The target is a transcriptional regulator from Rhodospirillales, possibly just one domain of the full protein.

Target sequence: MTDTPNPIDIQVGARVKLRRQLLGLSQTDLADSLGLTFQQVQKYEKGTNRVSASKLYQLSQTLDVPVAFFFDGLGGEAAETAEVPALTADAVRLVAAFETIHDQAIRAQVVQITRAISAAQPAAVDERLVSAARQAAE

The site spans helices and their connecting loops. It mixes greasy residues, including Leu23, Leu25, Pro66 and Phe69, with the basic Arg15 and Arg19 and the acidic Asp29, Asp64 and Asp72.

The binder is an antibody Fv, numbered sequentially along each chain. Its residues are marked HC (heavy chain) or LC (light chain), and unmarked residues belong to the target.

Starting design: VH: EVKLQESGPSLVKPSQTLSLTCSVTGDSMRSLFWSWIRQFPGNRLEYMGFVISSGSTNYNPSLKSRISITRDTSKNQYYLDLNSVTTEDTAVYYCANPIGGYWGQGTTVTVSS VL: DIELTQSPATLSVTPGNSVSISCRASQSLELSLLYQGLFWYQQKSHESPRLLIKYASELESGIPSRFSGSGSGTDFTLSINSVETEDLAVYFCQQGLNKNLTFGGGTKLEIK

Predicted structure:
């Protein structure tokens, strides 16, 4: 038992959780498939308990993904240049609201509008810097 | 190697329940999604739903009021019950795990008086 | 649900020529940087569907290399280089991003 979670185990756990949620599986559903308790699955997903190679293979079968999916973003240059962004509070609220929309046409429009707004924004400029500059000019 | 085989009646009368069985061989793992998919005349494929080893299910919302998918892990079988069928339920019915690429050979069910 | 729109509905091709089939999703099918939740199937007359391409671009074992897949996000393509007479079939895209699996309407490939 390690005192500090390994960053790789955290990454693997996050990928397990992501795929489980996309498939609409509860932690209990996943645990039952693996012959484990849901608490053991929670520890895998948090990265506080290392997933053995045999369990990782079972996870890939249960979740219908290649084993490499769990390590995606760790390979070489991609892992070094990629940042795993934490969701801001606003992003969490946006996702929660979006999940209440069931009409497919409306969901598509929301995504399209968001992409259009993102593409129309000026070159990446820190909003706090713009706000501070505006205040100083007053 | 996973093999899937559908069985059940080929003719069902309107308003009756369509009941099919899928027998699974070649995999003792409880990890596979056990799905039913049907194909209408004109080739359109429709995902109907799945059951997993824990007994949890997911159904296509268009069928939710009429569909039941159950399993018997001791027999390596899972089942489809589709209630209150009409002629529009005439299709080839497959048991499948489409992400894994496993499909049964399909069974044609005709709904007719 | 995620809608998949295939085009064209029908293709006629002379053997030896190449074709492309388009599948457009109503929302992104990105699972990760490496994997798109989009799958391609071939179905010959009186047969069950046969998996060709996994995760948009990975050729399934035993599938001829003249088949390839590409695309990401919402736009995907199945390509058949140098079509053979045995490729007469209907081709479907299928999304496996979430639990409510959906299929494209199919593209019938006819050999002329």
């Amino acid at each position: 038992m390690t005192d500090t979670p390994n960053p790789i185990d955290i990454q693997v756990g996050a990928r397990v959780k992501l795929r489980r949620q996309l498939l609409g599986l509860s932690q209990t559903d996943l645990a039952d498939s693996l012959g484990l308790t849901f608490q053991q699955v929670q520890k895998y997903e948090k990265g506080t308990n290392r997933v053995s190679a045999s369990k990782l293979y079972q996870l890939s079968q249960t979740l219908d993904v290649p084993v490499a999916f769990f390590f995606d973003g760790l390979g070489g240059e991609a892992a070094e240049t990629a940042e795993v962004p934490a969701l801001t509070a606003d992003a969490v609220r946006l996702v929660a609201a979006f999940e209440t929309i069931h009409d497919q046409a409306i969901r598509a429009q929301v995504v399209q509008i968001t992409r259009a707004i993102s593409a129309a924004q000026p070159a990446a400029v820190d909003e706090r810097l713009v706000s501070a500059a505006r205040q100083a000019a007053e | 190697e996973v093999k899937l085989q559908e069985s059940g009646p080929s003719l069902v009368k309107p308003s009756q329940t369509l009941s099919l069985t899928c027998s699974v061989t070649g995999d003792s793992m409880r990890s596979l999604f056990w799905s039913w998919i049907r194909q209408f005349p004109g080739n359109r494929l429709e995902y109907m739903g799945f059951v997993i080893s824990s007994g949890s299910t997911n159904y296509n919302p268009s069928l939710k009021s009429r569909i039941s998918i159950t399993r018997d892990t001791s027999k390596n079988q899972y089942y489809l019950d589709l209630n209150s069928v009409t002629t529009e339920d005439t299709a080839v019915y497959y048991c499948a795990n489409p992400i894994g690429g496993y499909w049964g050979q399909g069974t044609t069910v005709t709904v007719s008086s | 649900d995620i809608e998949l729109t295939q085009s064209p509905a029908t293709l006629s091709v002379t053997p030896g020529n190449s074709v492309s089939i388009s599948c457009r999703a109503s929302q992104s099918l990105e699972l990760s940087l490496l994997y798109q939740g989009l799958f391609w199937y071939q179905q010959k007359s009186h047969e069950s569907p046969r998996l060709l391409i996994k995760y948009a671009s990975e050729l399934e074992s035993g599938i001829p290399s003249r088949f390839s897949g590409s695309g990401s996000g919402t736009d995907f393509t199945l390509s058949i280089n140098s079509v053979e007479t045995e490729d007469l079939a209907v081709y479907f895209c299928q999304q496996g991003l979430n639990k409510n699996l959906t299929f494209g309407g199919g593209t019938k490939l006819e050999i002329k």

Every structure and binding effect described here comes from computation, not experiment. Each candidate is compared with the parent sequence, meaning the best design so far.

## Alanine in CDR-H1

What does HC p.Ser31Ala do? The modelled interface is essentially unchanged, and the parent sequence stays. The serine only grazes Gln61 and the alanine makes no lasting contact, so the hydroxyl appears to contribute little.

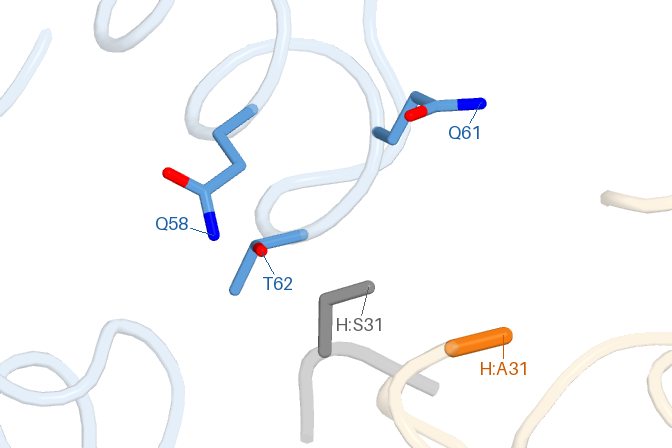
HC p.Ser31Ala near Gln58, Gln61 and Thr62, with the old side chain gray, the new one orange and target residues blue. The close-ups each come from a single predicted structure, whose polar contacts are dashed; the text follows the consensus of the predictions, so the two can differ.

## Adding a hydroxyl

How does HC p.Phe33Tyr fare? The modelled interface holds level, and the edit is not kept. Phenylalanine rests against Leu23, Leu25 and Asp64, whereas tyrosine merely brushes Thr62. Losing that packing costs surprisingly little, suggesting it is dispensable.

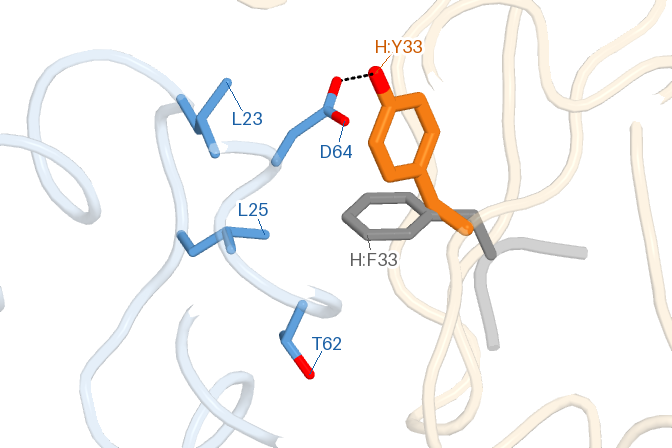
HC p.Phe33Tyr with Leu23, Leu25, Thr62 and Asp64.

## Edits across three loops

What comes of combining HC p.Ser31His, HC p.Ile99Leu and LC p.Leu34Asn? The modelled interface stays about the same, so none is adopted. HC His31 finds no steady partner, and HC Leu99 meets Asp64 as isoleucine did. LC Asn34 adds a side-chain hydrogen bond to Asp72, while HC Ser54 loses its packing on Asp32. An extra hydrogen bond does not guarantee a net gain.

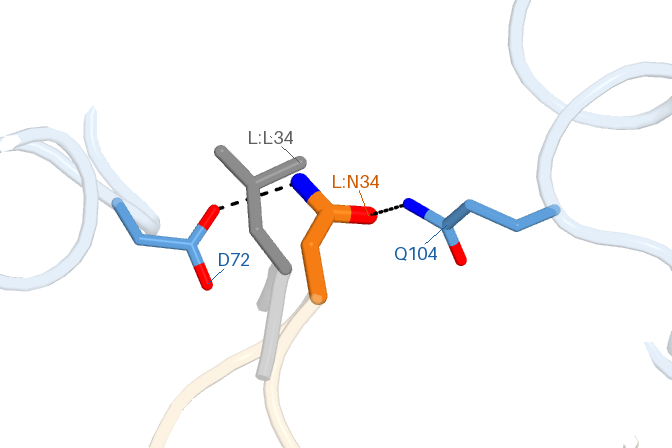
LC p.Leu34Asn, overlaid beside Asp72 and Gln104.

## One ring in, one ring out

What happens with LC p.Leu31Trp and LC p.Tyr55Thr? The modelled interface deteriorates, no reliable pose emerges, and both are dropped. In the parent sequence, LC Leu31 lies against Arg19, while LC Tyr55 covers Pro66 and hydrogen-bonds to the Asp64 backbone. Tryptophan may crowd its neighbours, or threonine may fall short of its partners.

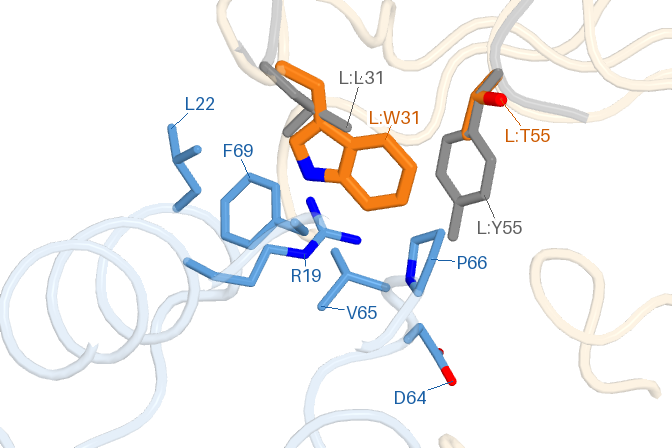
LC p.Leu31Trp and LC p.Tyr55Thr, overlaid near Arg19, Asp64, Pro66 and Phe69.

## Two aromatic edits

And if HC p.Phe33Tyr is paired with LC p.Ser32Phe? The modelled interface deteriorates sharply, with no dependable pose, and the pair is discarded. The tyrosine was neutral alone, so suspicion falls on LC Phe32. Serine there nestles against Phe69 and hydrogen-bonds to Asp72, a bond that a bulky phenyl ring cannot make.

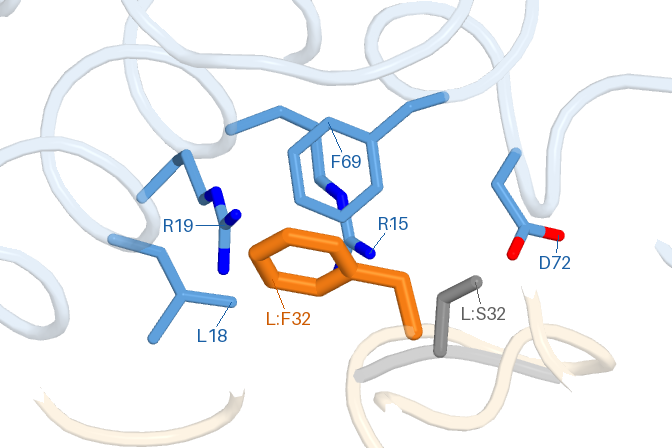
LC p.Ser32Phe, overlaid among Arg15, Arg19, Phe69 and Asp72.

## Glycine in CDR-L1

What is the effect of LC p.Leu31Gly? This single edit makes the modelled interface deteriorate severely, leaving the pose uncertain, and it is rejected. Leucine packs against Arg19 and bonds to Arg15 through its backbone. Glycine could still offer that backbone, so lost packing or a floppier loop is the likelier cause.

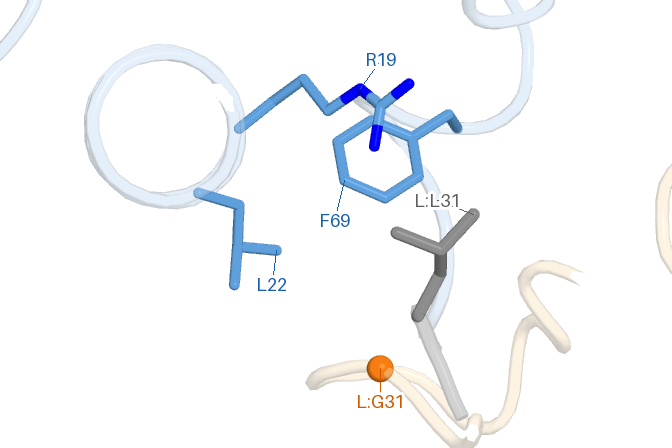
LC p.Leu31Gly, overlaid near Arg19, Leu22 and Phe69.

## An acid in CDR-L1

How does the site respond to LC p.Ser32Asp? The modelled interface deteriorates steeply, so the serine remains. No trustworthy pose is found, but the chemistry suggests a reason: a hydrogen-bond donor to Asp72 becomes a negative charge that would repel it.

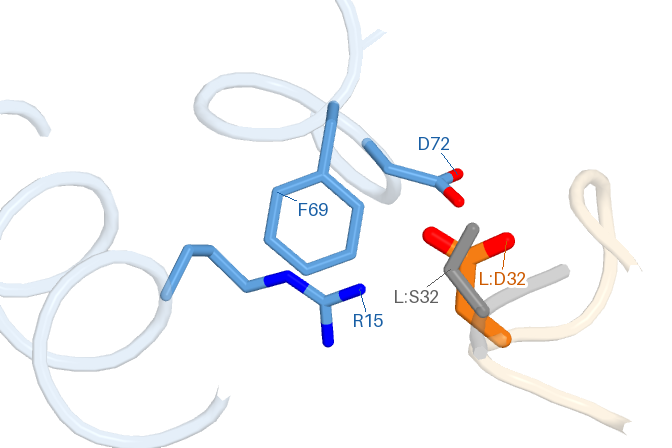
LC p.Ser32Asp, overlaid with Arg15, Phe69 and Asp72.

## CDR-L1 and CDR-L3 together

Where do LC p.Tyr35Asn and LC p.Lys99Arg lead? The modelled interface deteriorates and the pose becomes unreliable, so neither is retained. LC Tyr35 lies across Pro66, Ala68 and Phe69, a nonpolar patch that small, polar asparagine would cover poorly. LC Lys99 touches Leu23 and shares a backbone hydrogen bond with Leu22. The lost ring is a plausible culprit, though the edits are not tested separately.

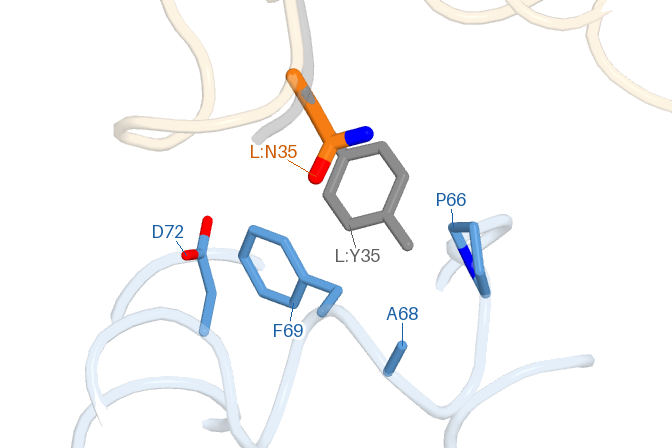
LC p.Tyr35Asn, overlaid by Pro66, Ala68 and Phe69.

## Proline in CDR-L1

What does LC p.Leu33Pro bring? The modelled interface improves, and this candidate becomes the parent sequence. Leucine's backbone hydrogen bond to Asp72 disappears, and proline only skims Arg15, Asp72 and Gly73. LC Leu31 also loses its bond to Arg15, and LC Ser32 some packing on Asp72. The contacts do not explain the gain, but proline may stiffen the loop in a useful shape.

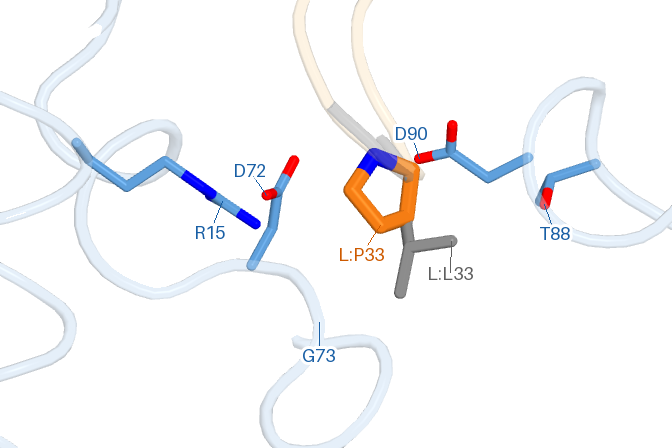
LC p.Leu33Pro, overlaid near Arg15, Asp72 and Gly73.

## Threonine in CDR-L1

How does LC p.Leu31Thr work out? The modelled interface deteriorates badly, without a convincing pose, and leucine stays. In this parent sequence it packs against both Arg19 and Phe69. Threonine is shorter and more polar, so, as with glycine, the position seems to miss leucine's greasy reach.

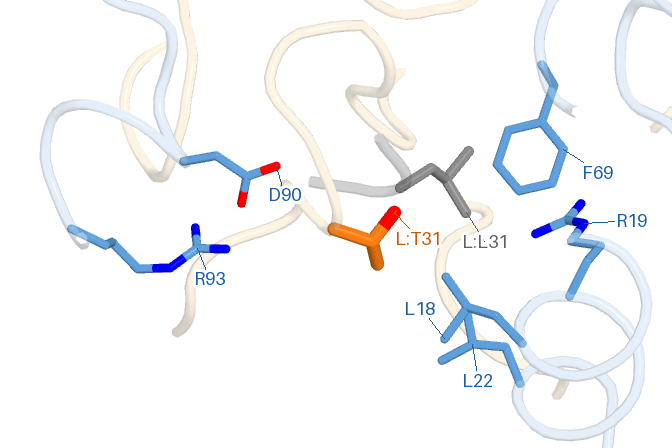
LC p.Leu31Thr, overlaid among Leu18, Arg19, Leu22 and Phe69.

## A polar trio

What follows from HC p.Ser54Arg, LC p.Ser32Gln and LC p.Lys99Asn? The modelled interface deteriorates heavily, no pose is credible, and all are set aside. The original residues hydrogen-bond to Asp29, Asp72 and the Leu22 backbone, respectively. Blame cannot be assigned, although every candidate that enlarges LC Ser32 has fared poorly.

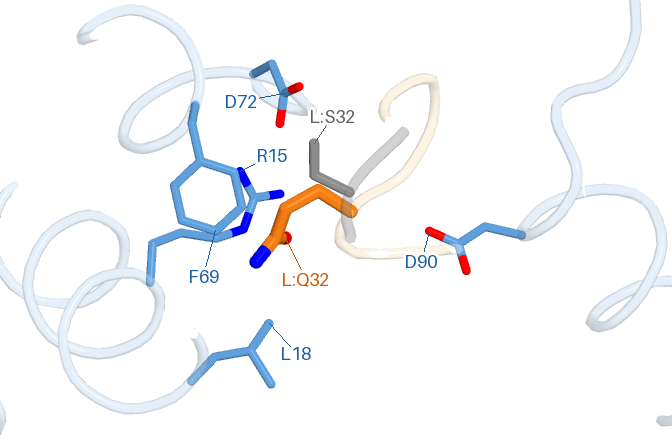
LC p.Ser32Gln, overlaid near Arg15, Phe69 and Asp72.

## Neighbours in CDR-H1

What about HC p.Ser31Phe with HC p.Leu32Lys? Together they improve the modelled interface, and both enter the parent sequence. Yet HC Phe31 has no stable contact, HC Lys32 trades leucine's packing on Thr62 for a glancing touch on Gln61, and HC Ile52 leaves Leu25. These contacts do not account for the result.

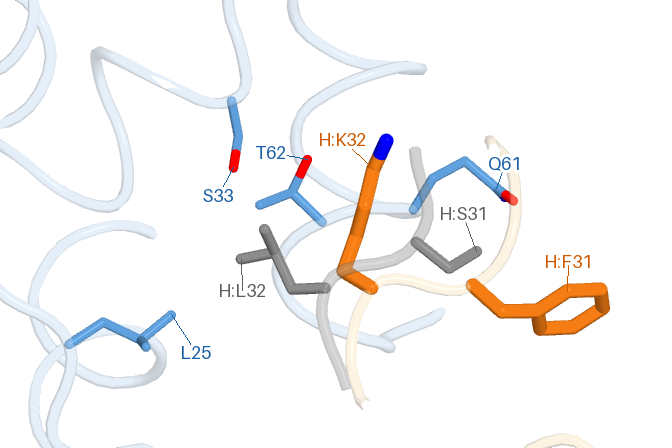
HC p.Ser31Phe and HC p.Leu32Lys near Ser33, Gln61 and Thr62.

## Two arginines and an alanine

What do HC p.Pro98Arg, LC p.Leu34Arg and LC p.Leu101Ala do together? The modelled interface improves, and all three are carried forward. HC Arg98 forms a salt bridge with Asp64 where proline had no steady contact, despite sitting near the like-charged Arg19. LC Arg34 keeps leucine's backbone bond and packing with Asp72 and adds a salt bridge. LC position 101 has no steady contact either way.

The pose also shifts, bringing HC Phe31 onto Gln58, HC Phe33 onto Thr62 and HC Ser54 onto Asp32, while LC Tyr55 loses its bond to Asp64. Charge pairing is a reasonable explanation, but no edit is isolated.

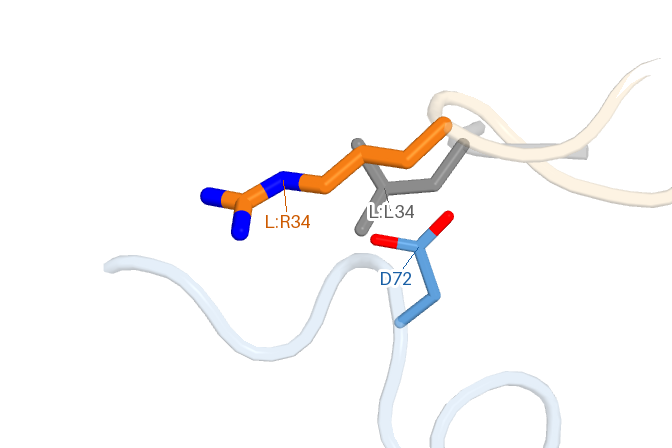
LC p.Leu34Arg beside Asp72.

## Edits in both CDR1 loops

How do HC p.Arg30Ser, LC p.Leu31Trp and LC p.Pro33Arg perform? The modelled interface deteriorates, so the parent sequence stands. LC Trp31 adds contact with Val65 and a backbone bond to Arg15, and LC Arg33 gains a backbone bond to Asp72. However, HC Ser30 lacks arginine's hydrogen bond to the Ser33 backbone, HC Phe31 leaves Gln58, and LC Ser32 leaves Phe69. Those losses, or giving up proline's rigidity, may outweigh the additions.

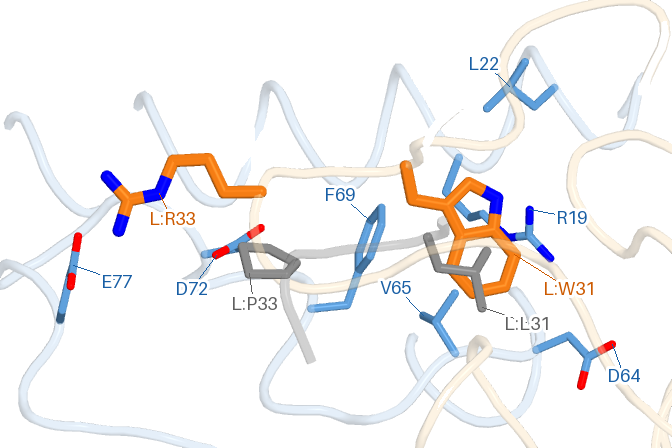
LC p.Leu31Trp and LC p.Pro33Arg with Arg19, Val65, Phe69 and Asp72.

## Isoleucine in CDR-H1

What changes with HC p.Phe33Ile? The modelled interface improves, giving a new parent sequence. Phenylalanine touches Leu23, Leu25, Thr62 and Asp64, and isoleucine keeps only Thr62. In exchange, the HC Phe31 backbone now hydrogen-bonds with Thr62, and HC Lys32 settles against Gln61. The smaller side chain may let the loop sit closer, which the equally bulky tyrosine would not.

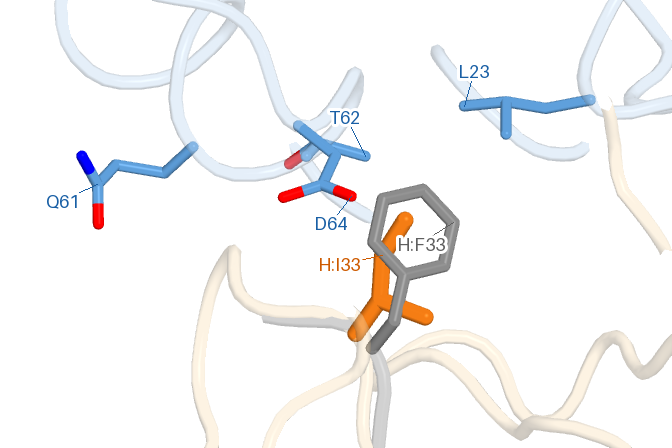
HC p.Phe33Ile, overlaid with Leu23, Gln61, Thr62 and Asp64.

## Swapping small residues

What results from HC p.Ser56Ala and LC p.Gly96Ser? The modelled interface shows no real change, and neither is taken up. HC Ala56 still touches Asp29 but cannot make serine's hydrogen bond, and LC Ser96 loses glycine's backbone bond to Arg19. Meanwhile HC Ser54 bonds to the Asp29 backbone and HC Ile33 reaches Leu23 and Asp64, perhaps compensating.

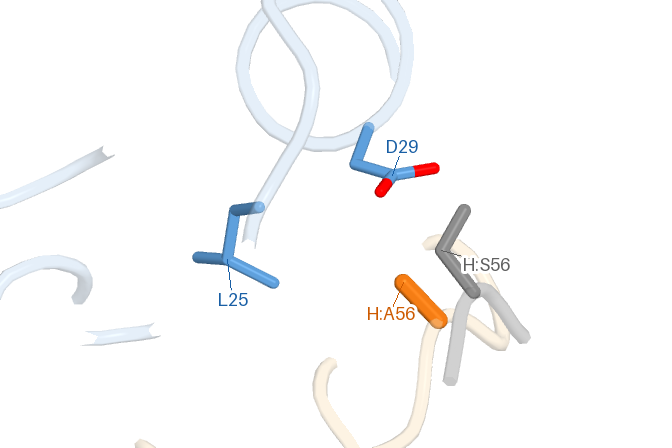
HC p.Ser56Ala beside Leu25 and Asp29.

## What the target wants

The best design overall is candidate HC p.Phe33Ile, which inherits HC p.Ser31Phe, HC p.Leu32Lys, HC p.Pro98Arg, LC p.Leu33Pro, LC p.Leu34Arg and LC p.Leu101Ala. Its modelled interface is confidently placed and greatly improved over the start.

Final design: VH: EVKLQESGPSLVKPSQTLSLTCSVTGDSMRFKIWSWIRQFPGNRLEYMGFVISSGSTNYNPSLKSRISITRDTSKNQYYLDLNSVTTEDTAVYYCANRIGGYWGQGTTVTVSS VL: DIELTQSPATLSVTPGNSVSISCRASQSLELSPRYQGLFWYQQKSHESPRLLIKYASELESGIPSRFSGSGSGTDFTLSINSVETEDLAVYFCQQGLNKNATFGGGTKLEIK

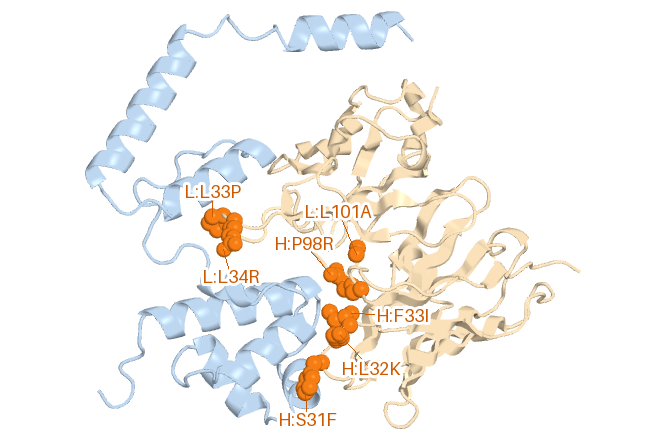
The final complex, with the target pale blue, the binder pale orange and side chains that differ from the start as orange spheres.

The predictions favor a closely fitted CDR-L1: a greasy LC Leu31 against Arg19 and Phe69, a small hydrogen-bond donor at LC Ser32 facing Asp72, and a rigid LC Pro33. With less direct evidence, they favor keeping the LC Tyr35 and LC Tyr55 rings over Pro66. CDR-L3 holds Arg19 and Leu22 through its backbone.

On the heavy chain, they favor a compact HC Ile33 against Thr62, with HC Phe31 and HC Lys32 along Gln61 and small residues near Asp29 and Asp32. HC Arg98 and LC Arg34 put positive charge near Asp64 and Asp72, though they arrived together and only HC Arg98 keeps its salt bridge in the final model.

The predictions argue against shrinking LC Leu31, putting acid or bulk at LC Ser32, and assuming that added contacts make a better design.